Tuning a minibinder against a GGDEF domain-containing protein

The target is a GGDEF domain-containing protein from unclassified Betaproteobacteria.

Target sequence: MIEIELAEIEDRIPTYPPQAQTDIRWLVREVRKLSNLGSRHPQPPASAIYDPLTGLLSGGAYGVRFAMARARAGRNKKMFAVMSIDLPLAANVAAGALSEQEAEETLKQIAARITGCVRETDTVARIDYEKFAVILEDLAMPENAERVKQKIQAALAEPVKLGDRAARAESSISLQFYQTSRPAGSQLH

Starting binder sequence: DDDDDEEKLLDAMAFYFSGEIDKEELKKRIKSIFAGEDIDDEDSPAYLLLEALDENDNPKYFFKFFN

The predicted pose of the binder on its target:
């Protein structure tokens, strides 16, 4: 029921007996509430799904992608891997080696470099201030993930441009592999 | 099919992290999305997500369950 019809009904309320006027006002109010709830589809803010600094997936979206990747790997009997990438940006800001703005620019450049090293179907997320995660699906062999790790290591070894200067961003990269059989009581909590 | 489930999950998770819904409402939505599956199956996405929510009272630390 659209608002035009409700407004027309309200305009006619004075023409009804007093008892009916009260009931009809109540019903119009209730229909309006239900219509607003049913027609309201609040979109969650994009920042709840995407990290606004880097445009990568957020930590919450990463959890969904991990759960779905594990289910796909089980059905397809394929291996997948998760790569953790950590940088010492908070420590470098605290030590005065980077400004906060320089750390943010570093995060943006690192995010772009990681994204350039993986397939469109792979997952790249920023899951904490200085922590990135990558999900590599449909792996035939562990060596395929190691090659991606080496590619990312090489890309991150290049200095980051910070205005007129360049700085090297140290990184720590680790891989965890998941087979078609469930890891016994370990990695999922 | 997986793409539809994933999109619904992403939307539900985003509502939770934004504070629009609480943990119990998120659990209901996860169960609804996977109503045709055995959510006690440890390989189910629903099982993993529900387990992660039970282990974490603070949305900020939710992602740590998956490392």

All structures and binding outcomes here are computational predictions, and none has been measured.

The binder's Phe34 grazes the target's Met68, while its Leu48 rests against the target's Ala67, Arg70 and Leu188. What effect do F34Y and L48P have on binding? The predicted effect is neutral, so the starting design stays. Tyr34 still grazes Met68, and Pro48 keeps only Ala67. The contacts do not explain why this loss costs so little.

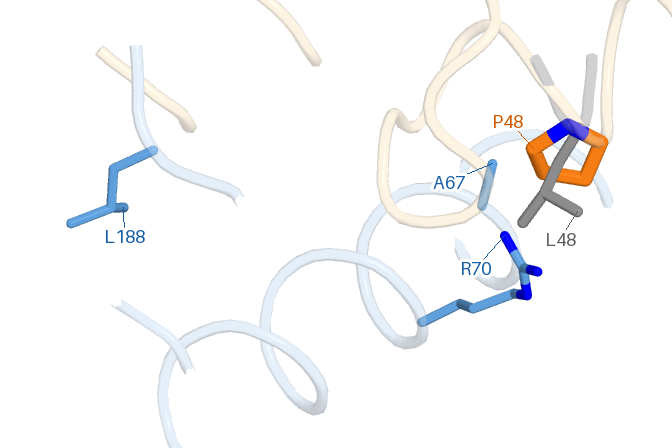
L48P beside target Ala67, Arg70 and Leu188, with the old side chain gray, the new one orange and target residues blue. Each close-up shows one of several predicted models, with close polar atoms joined by dashes; a bond that most other predictions lack is treated as absent in the text.

In the binder's first helix, Leu9 lies against target Val64 and Met68, and Phe15 against the target loop of Pro42, Gln43 and Pro44. Is binding stronger or weaker with L9F and F15L? It is predicted to be far weaker, and both mutations are dropped. Phe9 keeps the same partners, but Leu15 loses the loop, and binder Glu6 loses its salt bridge to target Arg72. The bulkier residue at 9 may disturb the helix's fit, though neither mutation can be blamed alone.

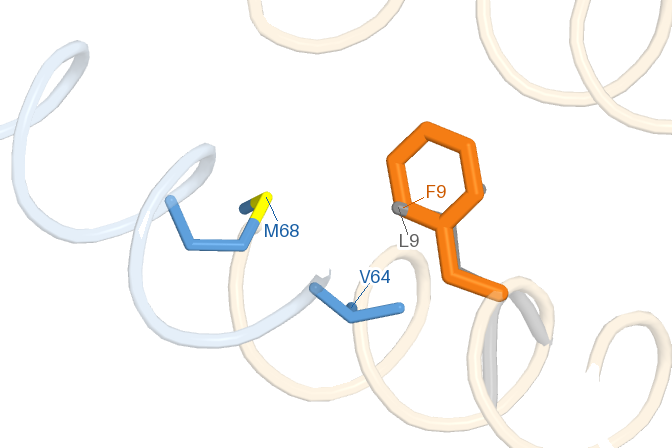
L9F with target Val64 and Met68, the old binder laid onto the new pose.

Are F15S and L48K tolerated, replacing the binder's ring on the target's Pro42 loop and its leucine beside target Ala67, Arg70 and Leu188? No, predicted affinity falls sharply, and the candidate is discarded. It cannot be placed reliably on the target, so its contacts are unknown. One possible cause is repulsion between the new lysine and Arg70.

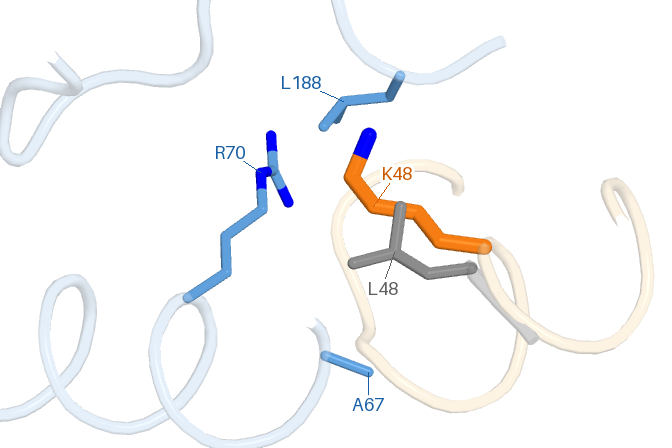
L48K laid onto the earlier design's pose, with target Ala67, Arg70 and Leu188.

Binder Glu6 forms salt bridges with target Arg65 and Arg72 and touches Met68, while binder Ala14 nestles against target Pro44, Ala48 and Ile49. Do E6D and A14S improve on the best design so far? No, predicted binding declines, and neither is kept. Asp6 holds Arg72 and Met68 but loses the Arg65 bridge, and Ser14 loses Ala48. Aspartate is probably too short to span both arginines, and a hydroxyl may suit the nonpolar patch poorly.

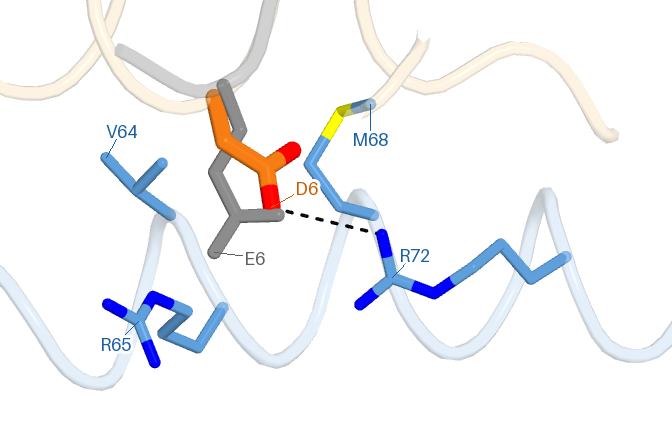
E6D with target Val64, Arg65, Met68 and Arg72.

E6K reverses the binder's charge beside target Arg65 and Arg72, and F65I replaces a ring that touches target His189. How does the pair affect binding? The prediction is very unfavourable, so both are set aside. No dependable bound arrangement emerges. Lysine would plausibly repel the arginines that glutamate attracts, although F65I may contribute.

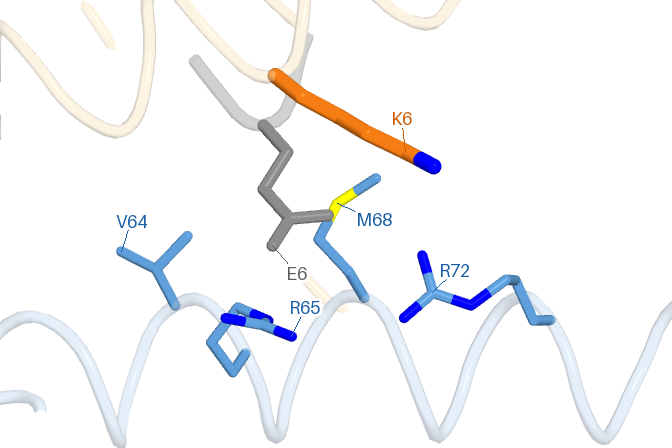
E6K laid onto the earlier design's pose, with target Val64, Arg65, Met68 and Arg72.

E6D shortens the binder's arginine-bridging glutamate, and F34L replaces the ring that skims target Met68. Is this candidate a stronger or weaker binder? Much weaker, by prediction, and it goes no further. Asp6 touches Met68 without either salt bridge, and Leu34 makes no lasting contact. The binder shifts, its Leu9 leaving target Val64 and Met68. A new salt bridge from binder Lys60 to target Asp128 apparently cannot make up for these losses.

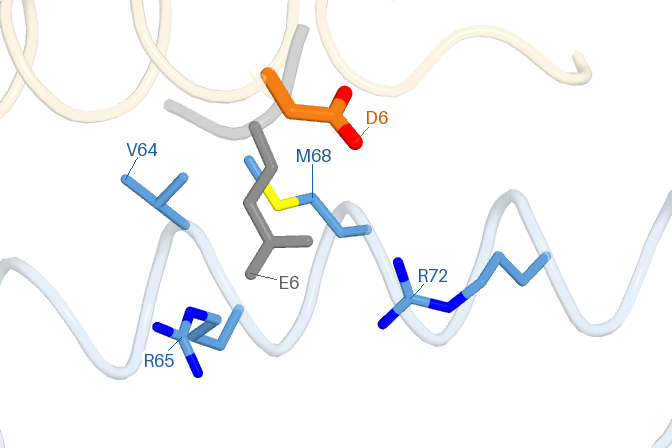
E6D among target residues Val64, Arg65, Met68 and Arg72.

Binder Asp2 pairs with target Arg75 and touches Met68, which binder Leu9 also contacts along with Val64. Can D2S and L9F be made without losing affinity? No, computed affinity drops, and the starting design remains. Ser2 only brushes its former partners, while Phe9 keeps those of leucine. Losing the salt bridge is a likely cost, and the larger ring may add to it.

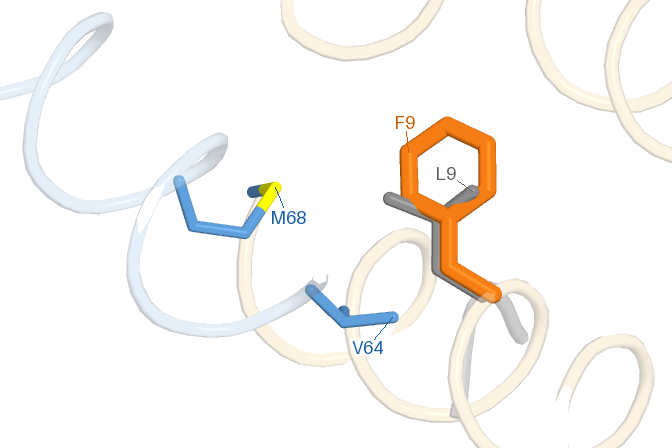
L9F beside target Val64 and Met68.

The binder's terminal Asn67 lightly touches target Tyr62, Val82, Ser84, Ile127 and Lys131. Does N67Q, combined with E6D at the bridge to target Arg65 and Arg72, beat the best design so far? No, modelled binding is worse, and both are dropped. Gln67 gains a backbone hydrogen bond with target Tyr178, but Asp6 scarcely reaches the arginines. Aspartate has now fared poorly alongside different mutations, which suggests that length matters here as well as charge.

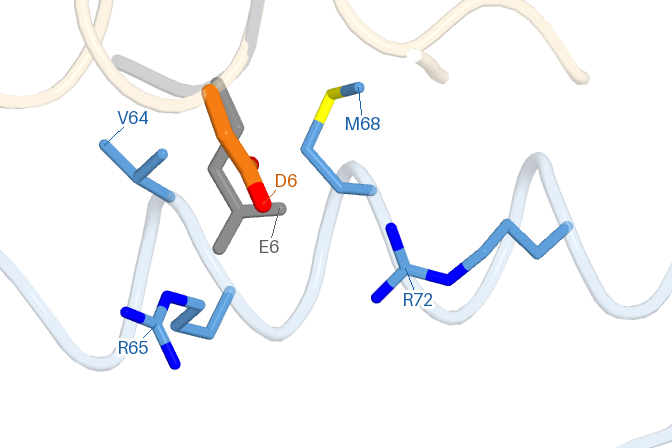
E6D near target Val64, Arg65, Met68 and Arg72.

Binder Pro45 sits against target Ala67, Met68 and Ala71, and binder Leu9 against target Val64 and Met68. What do L9Y and P45D do to binding? Predicted binding suffers badly, and the candidate is rejected. Its position on the target is uncertain. Burying a charge and a hydroxyl against this nonpolar surface could be costly, because both would have to shed water.

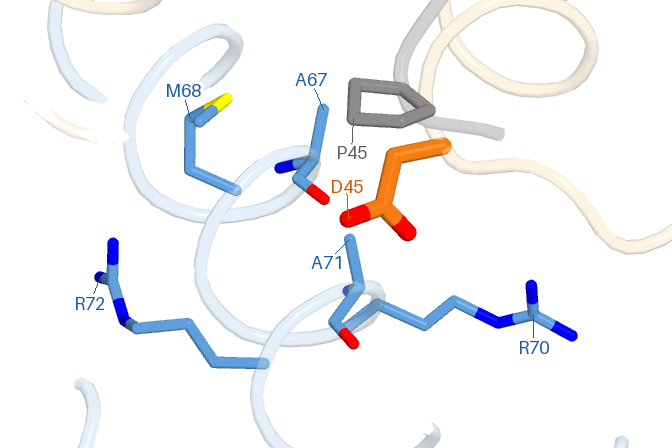
P45D laid onto the earlier design's pose, with target Ala67, Met68, Arg70, Ala71 and Arg72.

The binder's Phe66 leans on the target's Gly63 and Phe66, while binder Phe34 just reaches target Met68. Do F34I and F66H strengthen or weaken binding? They are predicted to weaken it, and neither is retained. Neither new residue holds a target contact, the binder shifts, and its Glu42 loses a backbone hydrogen bond with target Arg70. The more polar histidine may be a poor substitute in a hydrophobic contact, though F34I could also alter the binder's own packing.

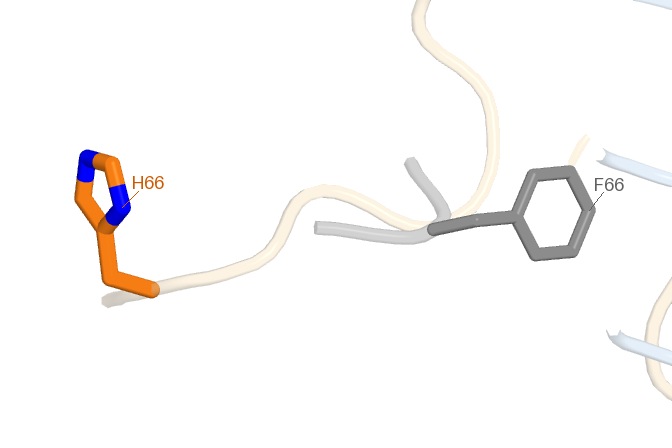
F66H, the old binder laid onto the new pose, with no target residue close enough to be drawn.

Binder Asp11 skims target Pro44, and binder Phe15 covers target Pro42 to Pro44. Are D11N and F15S tolerated? Yes, predicted affinity is about unchanged, though with no gain they are not adopted. The binder shifts, with both new residues only brushing Pro44. The ring at 15 thus seems dispensable in this setting, which casts suspicion on L48K and L9F in the earlier candidates that removed it.

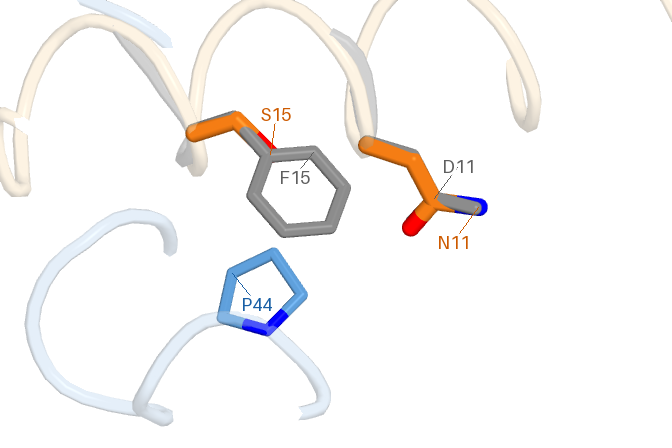
F15S and D11N with target Pro44, the old binder laid onto the new pose.

F15Y adds a hydroxyl to the binder's ring on that same target loop, and L26I changes a residue with no regular target contact. Is binding improved over the best design so far? Yes, predicted binding improves, and both mutations are carried forward. Tyr15 rests against target Arg40 and Pro44 and hydrogen bonds to the backbone of His41 and Pro42, while binder Phe62 gains contact with target Gly60. Ile26 stays off the interface. Tyrosine's ability to engage exposed loop backbone is the likelier explanation, but it is not tested alone.

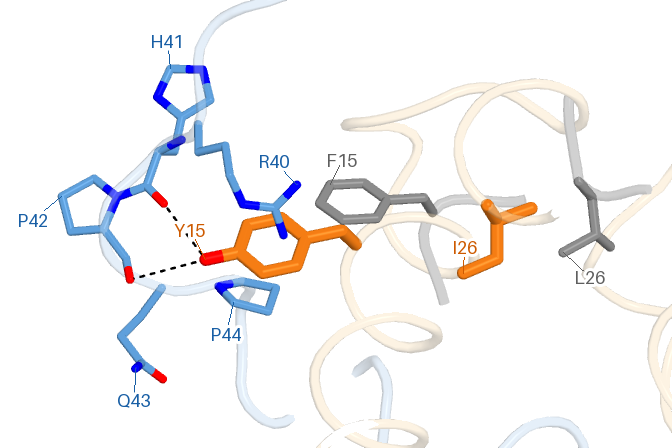
F15Y and L26I with target Arg40, His41, Pro42, Gln43 and Pro44.

In this new design, binder Tyr61 has no persistent target contact, and Asn67 grazes target Ser84, Ile127 and Lys131. What is the effect of Y61D and N67E? It is favourable: predicted binding improves, and this becomes the best design so far. Glu67 forms a salt bridge with Lys131, Asp61 finds no steady partner, and binder Tyr15 loses its hydrogen bond to target His41. The new charge pair probably helps, although an indirect contribution from Y61D is possible.

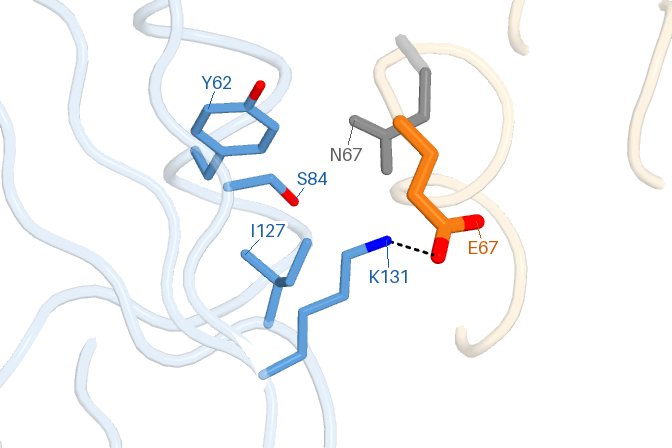
N67E with target Tyr62, Ser84, Ile127 and Lys131.

Binder Asp5 makes no lasting target contact, while Pro45 meets target Ala67, Met68 and Ala71. Is binding stronger or weaker with D5L and P45A? It is predicted to be stronger, and both are kept. Leu5 now lies against Met68, Ala45 retains Ala67 and Met68, and binder Asp2 gains a salt bridge to target Arg72. Leucine plausibly extends the hydrophobic cover over Met68, while alanine, unlike the earlier aspartate, keeps position 45 nonpolar. Their separate contributions are unknown.

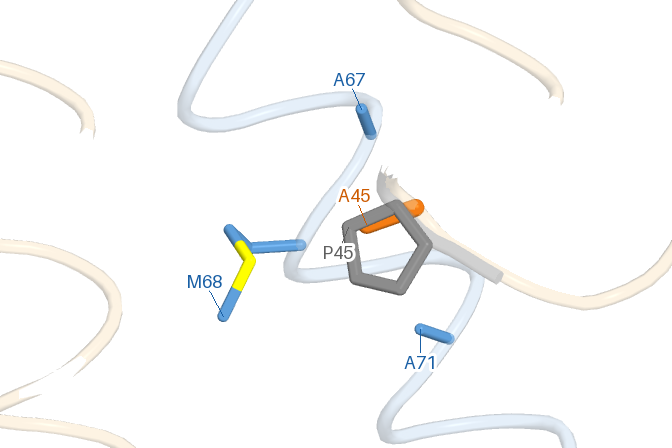
P45A with target Ala67, Met68 and Ala71.

Binder Glu42 has a backbone hydrogen bond with target Arg70 and touches Ala184, and binder Leu49 contacts target Val64 and Ala67. Are E42K and L49I tolerated without loss of affinity? Yes, expected affinity is about the same, and the best design so far stands. Lys42 keeps the hydrogen bond but loses Ala184, and Ile49 keeps only Ala67. A backbone bond need not depend on the side chain, which may explain why the charge reversal is tolerated.

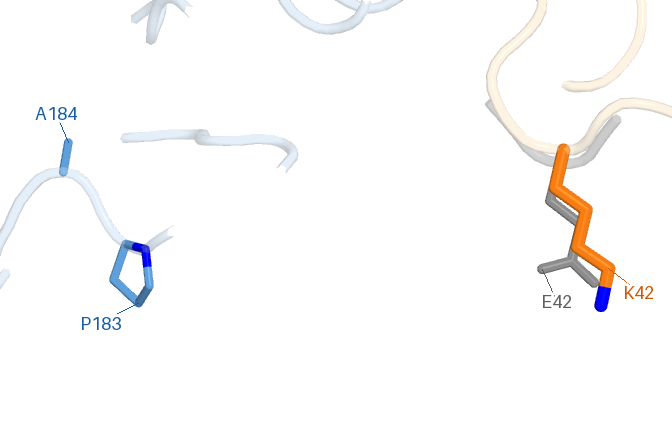
E42K with target Pro183 and Ala184.

The best design overall carries D5L, F15Y, L26I, P45A, Y61D and N67E. It is predicted to bind far better than the starting design, with a confidently modelled interface.

Final sequence: DDDDLEEKLLDAMAYYFSGEIDKEEIKKRIKSIFAGEDIDDEDSAAYLLLEALDENDNPKDFFKFFE

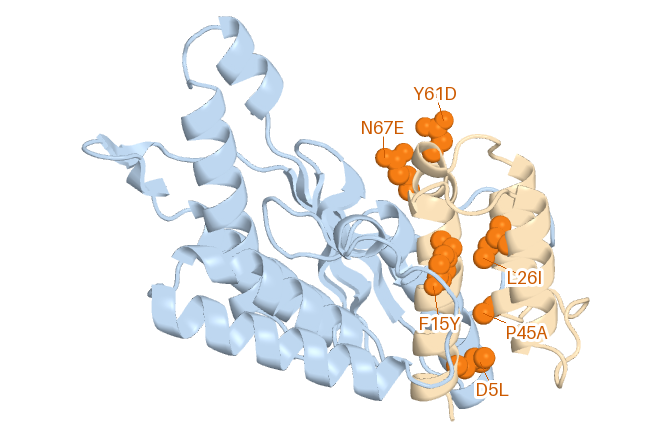
The whole final complex, with the target pale blue, the binder pale orange and the side chains that differ from the start as orange spheres.

The predictions favor a binder that covers the target helix around Gly60, Gly63, Val64, Ala67 and Met68 with nonpolar side chains. Binder Leu5, Leu9, Leu10, Met13, Phe17, Leu48 and Leu49 supply these, along with a small residue at 45 and phenylalanines at 62, 63 and 66. Around that core, they favor acidic binder residues facing the target's positive charges: Asp2 for Arg72 and Arg75, the longer Glu6 for Arg65 and Arg72, and Glu67 for Lys131. Beside target Pro44, they favor alanine at 14 and tyrosine at 15, although the tyrosine's hydrogen bonds do not persist in the final model.

The changes to avoid are shortening or reversing the acid at binder position 6, removing the acid at 2, placing an aromatic ring at 9, and introducing serine at 14, aspartate at 45, lysine at 48 or histidine at 66. Because every candidate carries a pair of mutations, each of these single-position preferences remains an inference.